User: The target is a DUF6985 domain-containing protein from Bacillota, possibly just one domain of it, and the binder is a 65-residue minibinder.

Target sequence: MSKCKITIWDRAFDLSVAYECYSGEEILESQKEAFAMVEDNAKEVAESLEAVKKYVRKTGAGQLADDGIENIFKYVMPKSIFVPHTKKHRIAAIMCSYKFDMEHGIAVVFENGKFKKVGTQDIVL

Starting binder sequence: QKKFLINPEQYKGMPARLLRLLLEVLLRRHGGEYAPEIRAMLAEAEAAQAEEEEQEKKEFEEAEQ

The predicted pose of the binder on its target:
């Protein structure tokens, strides 16, 4: 089990880090690099906030108390980091619970340490 | 054969939602030979997710305060 301490949207978290890995196999170097690039890129994590707010306004339309979303943690809560098993791309995602879709949550996806996209957690599985 | 199973050391302590979604993918990929094993793990993850979702709802309610 891996853990990391990471600041996400101005709040400190202690999150588990899960590497997609089959039994009897080892984590790829590319997976370790993918996590390290996110851990080393606090600016990219901070800058993902506006994209996450846009996603919440779009998918939660009509359910928001404040379209400006003053406190993102009313709707989205980081829970873990997931690193899919990819060889070419260094992909890692912050996996969050999502008030308006508890079943599928939110994934905030980074590629090579740069923010890439927001979607349901399925998009990295 | 080993490629179908989750390495337990990498998933210890992960949110049940993530485990459930991953197991659903594995079931679609490997449902024949390993379906009973995957379904058993999935049932456990689903029950744990229900409990975690109740806690998450409370977290969101508290954040609105």
């Amino acid at each position: 089990m891996s853990k990391c301490k990471i600041t996400i949207w101005d709040r400190a978290f202690d999150l588990s880090v899960a590497y997609e890995c089959y039994s009897g196999e080892e984590i790829l170097e590319s997976q370790k690099e993918a996590f390290a690039m996110v851990e080393d890129n606090a600016k990219e994590v901070a800058e993902s906030l506006e994209a996450v707010k846009k996603y919440v306004r779009k998918t939660g339309a009509g359910q928001l108390a404040d379209d400006g979303i003053e406190n993102i943690f009313k709707y989205v809560m980081p829970k873990s980091i997931f690193v899919p098993h990819t060889k070419k791309h260094r992909i890692a995602a912050i996996m969050c619970s999502y008030k308006f879709d508890m079943e599928h949550g939110i994934a905030v996806v980074f590629e090579n340490g740069k923010f890439k996209k927001v979607g349901t957690q399925d998009i990295v599985l | 054969q080993k490629k179908f199973l989750i390495n337990p050391e990498q998933y210890k302590g992960m949110p049940a939602r993530l485990l459930r979604l991953l197991l659903e993918v594995l079931l679609r990929r490997h449902g024949g030979e390993y379906a009973p094993e995957i379904r058993a793990m999935l049932a456990e993850a689903e029950a744990a997710q229900a409990e975690e979702e109740e806690q998450e709802k409370k977290e969101f309610e508290e954040a609105e305060q």

Where does the binder sit?

Model: It covers target strands that include A18, K79, F82 and S97, along with the loops around Y22, M102 and L125 and a helical stretch at K74. All structures and effects on binding here are computed, and none has been tested by experiment.

User: Taking the start as the working design, what does V25->G + A63->G do to the binder?

Model: The variant ranks worse. V25, in helix 2, only grazes target L125, and glycine loses that touch. A63, in helix 3, rests against target K74, which G63 hardly reaches. Glycine also tends to destabilize helices, so either substitution could be responsible.

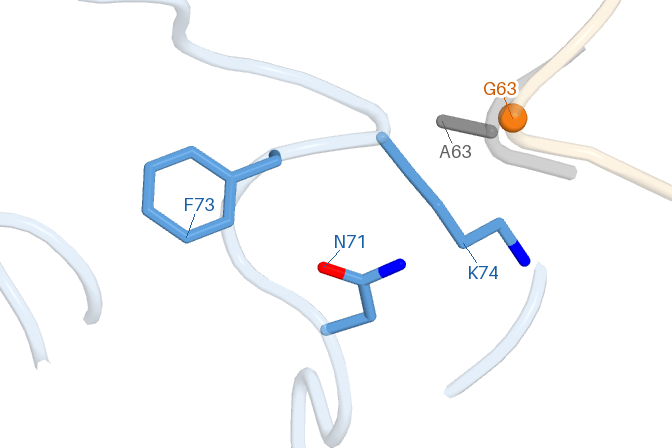
A63->G near target N71, F73 and K74, with the old side chain gray, the new one orange and target residues blue. In every panel, a dashed line is a polar contact in that particular model; a bond that most other predictions lack is treated as absent in the text.

User: What about L26->M + E64->W?

Model: The ranking is essentially unchanged, so neither is kept. Position 26, in helix 2, stays off the target with either side chain. In helix 3, W64 keeps the contact with target K74 and reaches A65, but gives up the glutamate's salt bridge to K99, perhaps an even trade.

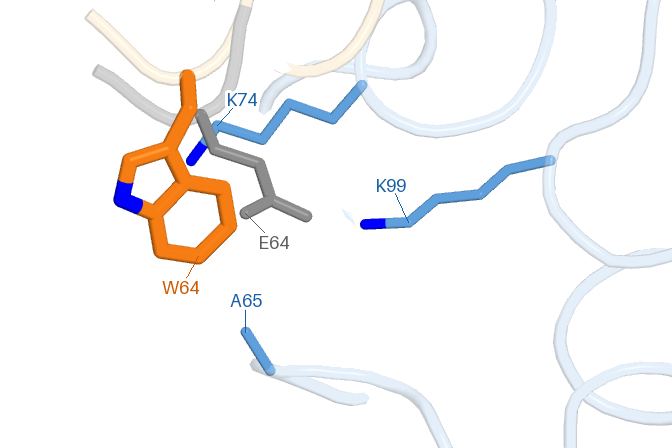
E64->W beside target A65, K74 and K99.

User: How does G13->I + M14->S fare?

Model: It scores far below the working design. Binder G13 ends helix 1, skimming target M1 and S16, while M14 follows in a loop near target S16 and A18. The variant cannot be placed reliably on the target, so any explanation is tentative: isoleucine may crowd the turn, or serine may remove useful nonpolar bulk.

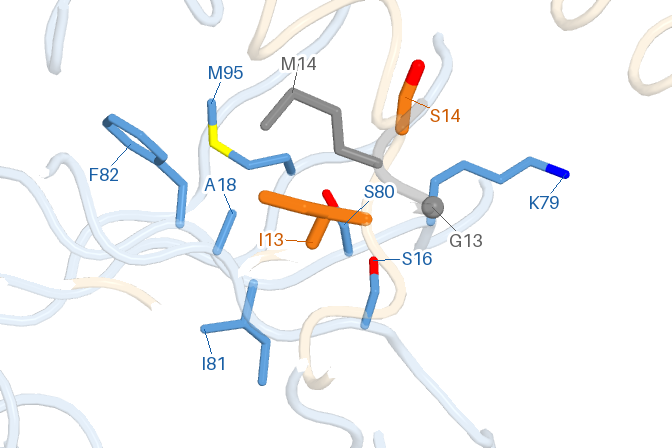
G13->I + M14->S laid onto the working design's pose, near target S16, A18 and F82.

User: And K3->M + N7->L, in the binder's opening loop?

Model: Predicted affinity stays about level, and the working design stands. K3 lies against target Y22, which methionine only brushes. Leucine loses N7's faint contacts with target C21, Y22 and E25. Extra hydrophobicity finds nothing to grip here.

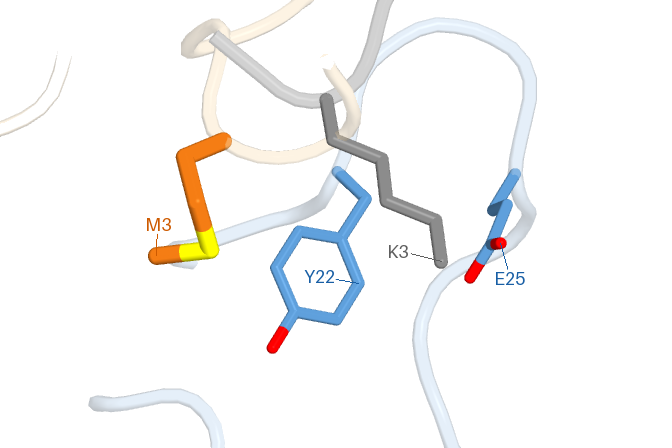
K3->M beside target Y22 and E25.

User: What happens with N7->S + L21->N?

Model: This pair is predicted to weaken binding. S7 gains a backbone hydrogen bond with target C21. In helix 2, N21 bonds to the target's E103 backbone but abandons the leucine's contact with L125. Binder R17 also leaves target S97 and H104. The new hydrogen bonds may not repay the lost packing.

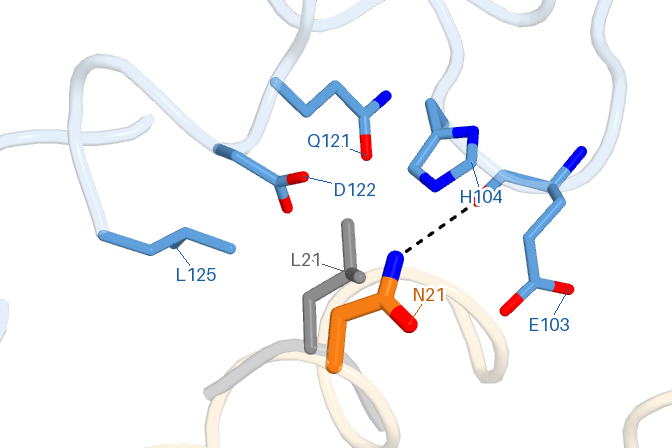
L21->N among target E103, H104, Q121 and L125.

User: What of Q49->H + E56->L, both in helix 3?

Model: It ranks worse. Histidine loses Q49's light touch on target M102 and E103. L56 still meets target S97 and M102, but exchanges K79 for M77. Removing a negative charge beside that lysine is a plausible cost, although binder R17 loses contacts here too.

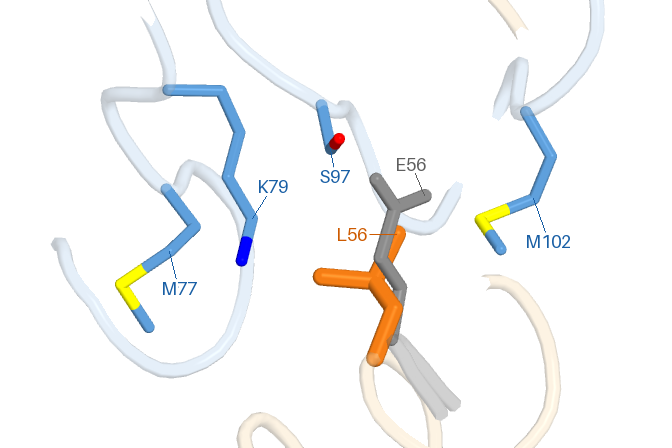
E56->L with target M77, K79, S97 and M102.

User: How about L22->R + E53->T?

Model: Predicted affinity is lower. In helix 2, R22 turns the leucine's marginal contacts with target E20 and L125 into firm ones, including a salt bridge to E20. In helix 3, however, T53 nearly loses target M102, which E53 leans on, and binder R17 again slips from target S97 and H104. The added charge pair does not carry the variant.

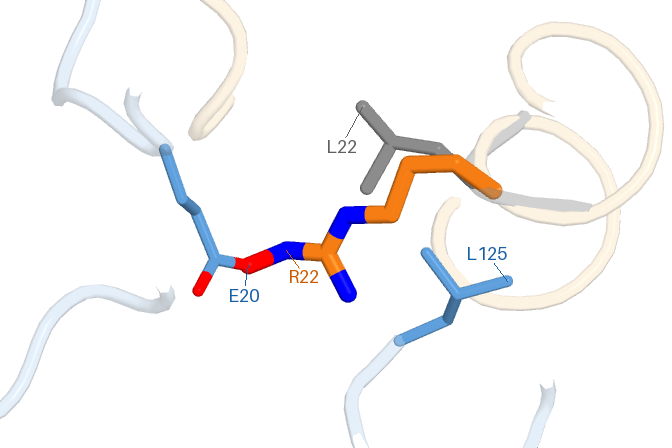
L22->R next to target E20 and L125.

User: What does I6->L + N7->D do?

Model: It ranks better and becomes the working design. In the opening loop, I6 just reaches target C21, whereas L6 runs lightly along E20 through S23. D7 settles against target C21 with a backbone hydrogen bond that N7 lacks. The loop seems better seated, though S7 makes that bond in a poorer variant, so the bond alone guarantees nothing.

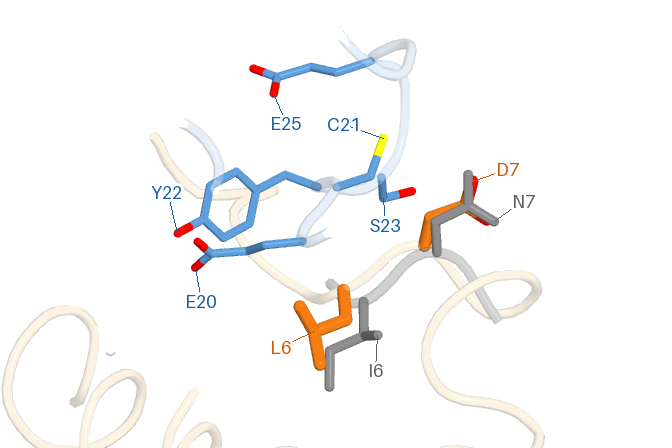
I6->L + N7->D along target E20, C21, Y22 and S23.

User: And L5->P + L18->F?

Model: The variant scores below the working design. P5 rests on target Y22 but loses the loop's backbone bond to S23, which neighboring binder F4 takes over; proline has no amide hydrogen to donate. In helix 2, F18 extends the leucine's contacts with target F82 and L125 to M95, Q121 and V124. Meanwhile binder R17 loses its bond to the target's M102 backbone, so the fuller patch comes with losses elsewhere.

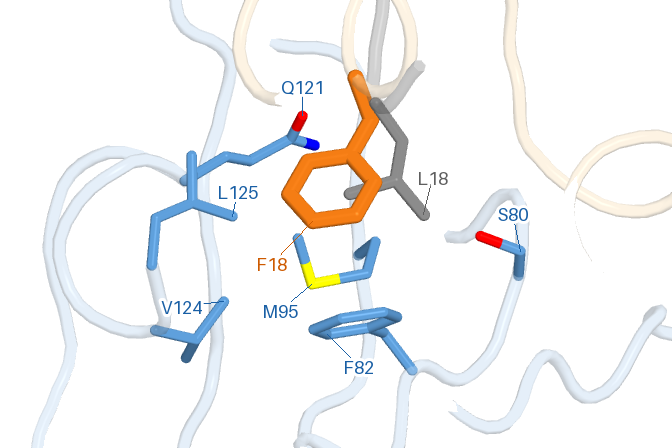
L18->F amid target F82, M95, Q121, V124 and L125.

User: What about E56->D + A63->G?

Model: Binding is predicted to weaken. The shorter D56 keeps target S97 and M102 and forms a salt bridge with K79, while G63 loses target K74. Both residues favor helices less than those they replace, which may matter more than the bridge.

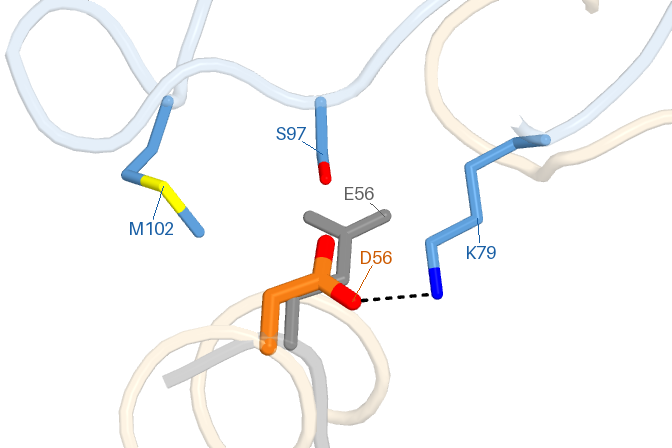
E56->D facing target K79, S97 and M102.

User: How does F4->M + F60->Y compare?

Model: It ranks worse. Loop position 4 only skims target Y22 either way. F60, in helix 3, nestles among target K74 to M77, S97 to K99, and M102. Tyrosine adds hydrogen bonds to S97 and the nearby backbone but loses both methionines. Burying its hydroxyl may cost more than those bonds return.

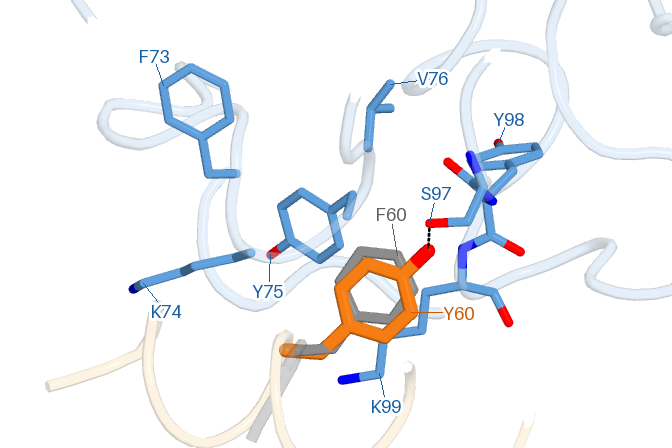
F60->Y among target K74, Y75, V76, S97, Y98 and K99.

User: And G13->A + E53->V?

Model: Predicted affinity is higher, and both substitutions join the working design. A13 sets a methyl group against target A18, and binder M14 now engages target A18 and F82. V53 keeps the contact with target M102, offering it a nonpolar surface in place of an acid. Either may help, even though binder L21 loses target L125.

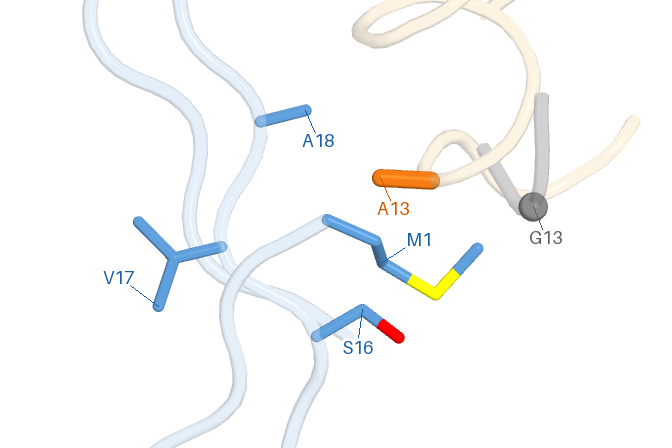
G13->A near target M1, S16, V17 and A18.

User: What comes of L18->F + F60->L?

Model: It ranks far worse. F18 again spreads across the target patch around F82 and M95, but L60 holds only target Y75, K99 and M102 from the ring's wider pocket. Binder R17 also trades its backbone bond from target M102 to C96. The emptier pocket and that shift are both possible causes.

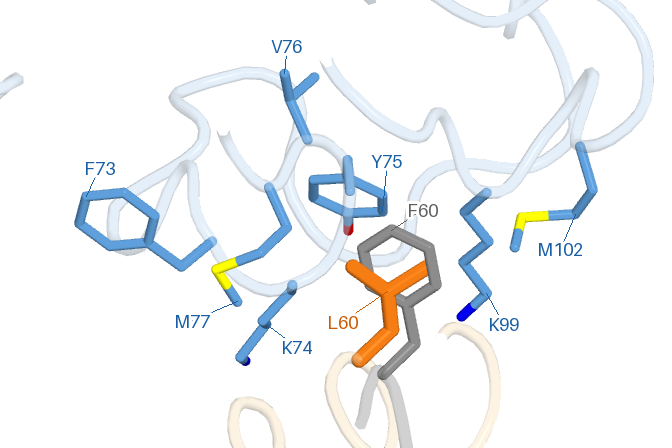
F60->L with target Y75, V76, M77, K99 and M102.

User: What about D7->F + R17->L?

Model: This scores below the working design. F7 reaches target I27 and still touches C21, but without the backbone bond. In helix 2, L17 meets target H104 and Q121, giving up the arginine's contacts with S97 and E103 and its bond to the M102 backbone. Both substitutions replace polar attachments with nonpolar ones, apparently a poor exchange.

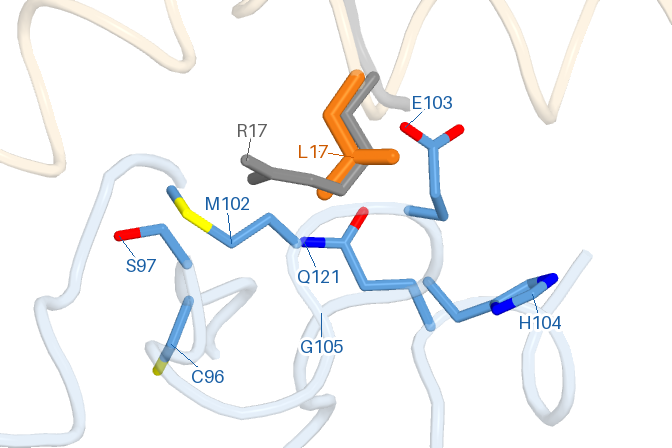
R17->L beside target S97, M102, E103, H104 and Q121.

User: How does L18->F + R20->N do?

Model: Predicted affinity is much lower. F18 makes the same broad contacts as before. Nearby in helix 2, R20 hydrogen-bonds to the target's E103 backbone, while the shorter, neutral asparagine has no lasting partner. That loss is a reasonable suspect, but its effect cannot be separated from the phenylalanine's.

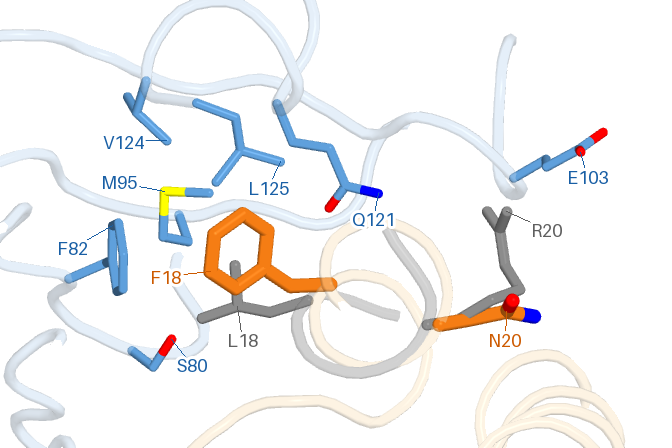
L18->F + R20->N with target F82, M95, E103 and L125.

User: And A13->S + A63->T?

Model: The variant ranks about level and is not adopted. S13 touches target M1 instead of A18, and T63 keeps target K74 while adding F73. Small polar side chains seem acceptable at both positions.

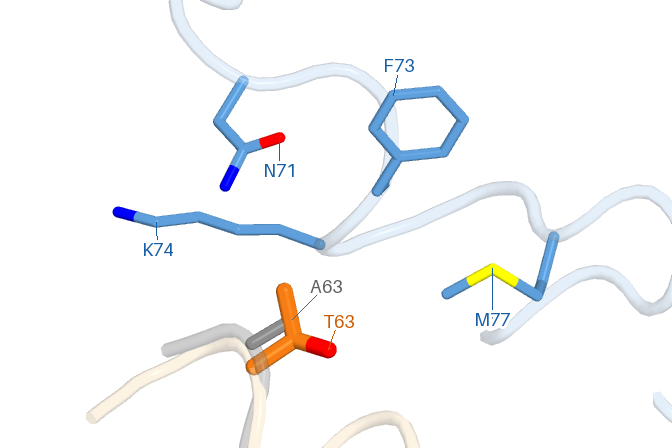
A63->T near target N71, F73 and K74.

User: What does Q49->E + F60->L give?

Model: Predicted binding hardly changes, so the working design stays. E49 loses the hydrogen bond that Q49 now makes to the target's E103 backbone. L60 retains target Y75, V76, K99 and M102, and binder K57 moves onto M102. The contacts do not explain why these losses are tolerated, but leucine at 60 is evidently not enough to account for the earlier large drop.

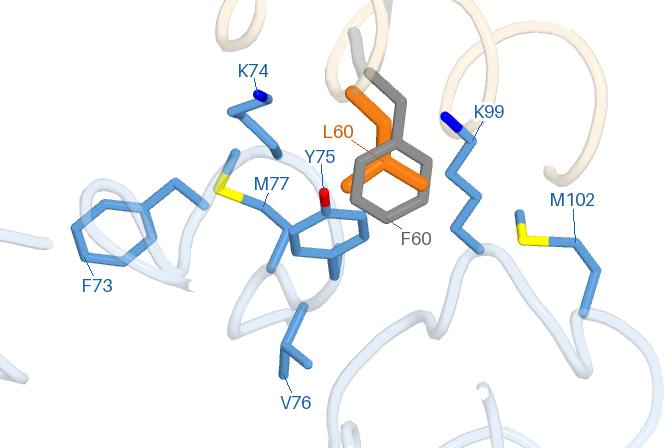
F60->L against target Y75, V76, K99 and M102.

User: How about V25->F + F60->D?

Model: It scores far below the working design. F25 sits more firmly on target L125 than valine does. D60 forms a salt bridge with target K79 and a hydrogen bond with S97, but keeps only M77 of its other pocket neighbors. Binder L18 also loses target L125. A short, charged side chain probably suits this pocket badly, although F25 may contribute.

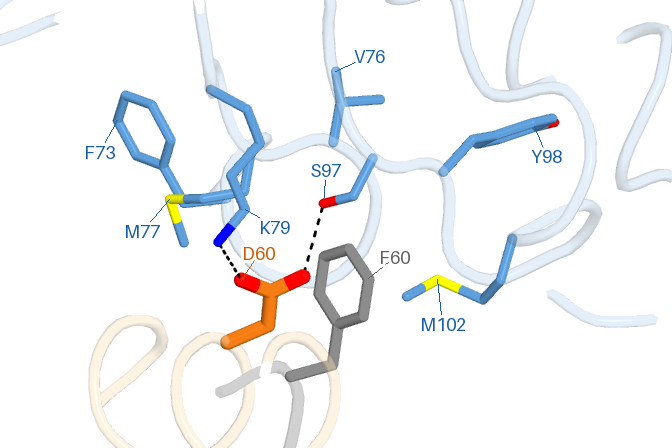
D60 from F60->D, near target M77, K79 and S97.

User: And P15->T + L18->F?

Model: The pair is predicted to strengthen binding, and both enter the working design. In the loop before helix 2, P15 rests on target S80, whereas threonine only brushes K79, S80 and Q121. F18 covers target F82, M95, V124 and L125, and binder R17 and R20 stay attached. Replacing the rigid proline may let the ring settle, but neither substitution appears alone.

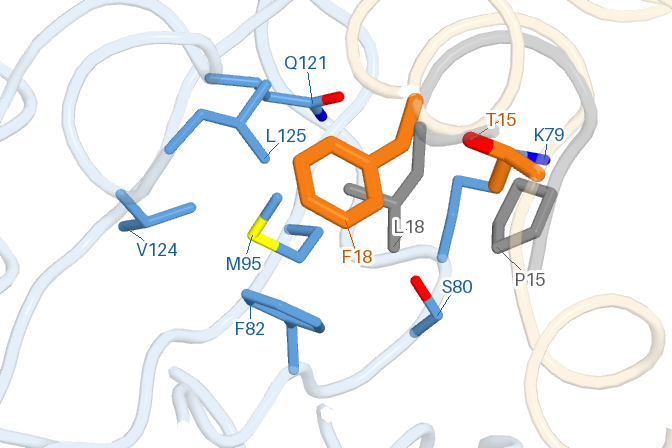
P15->T + L18->F with target K79, S80, F82, M95, V124 and L125.

User: Which design is best overall?

Model: This one, carrying I6->L + N7->D + G13->A + P15->T + L18->F + E53->V. It ranks far better than the start, and its interface is predicted with confidence.

Final binder sequence: QKKFLLDPEQYKAMTARFLRLLLEVLLRRHGGEYAPEIRAMLAEAEAAQAEEVEQEKKEFEEAEQ

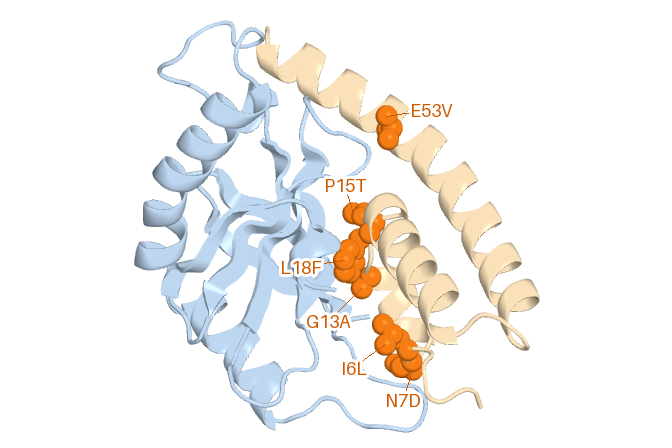
The final complex, with the target pale blue, the binder pale orange and side chains that differ from the start as orange spheres.

User: What does this target want from a binder?

Model: The predictions favor nonpolar side chains in two places, though paired substitutions make individual credit uncertain. Binder F60 fills the pocket around target Y75, V76 and M102, where leucine can be tolerated. Binder F18 covers target F82, M95, V124 and L125, but comes out ahead only alongside T15. Binder A13 and M14 against target A18, and V53 against target M102, add further packing.

Around these, the predictions favor polar attachments: binder R17 and R20 at the target's M102 to H104 loop, E56 near target K79, and backbone bonds from binder L5 and D7 to target S23 and C21, with L6 lying between them.

They argue against aspartate or tyrosine at binder position 60, glycine at 25 or 63, proline at 5, shortening either arginine, and combining a bulky residue at 13 with a small one at 14. A new hydrogen bond or salt bridge seldom appears to pay when existing packing is lost.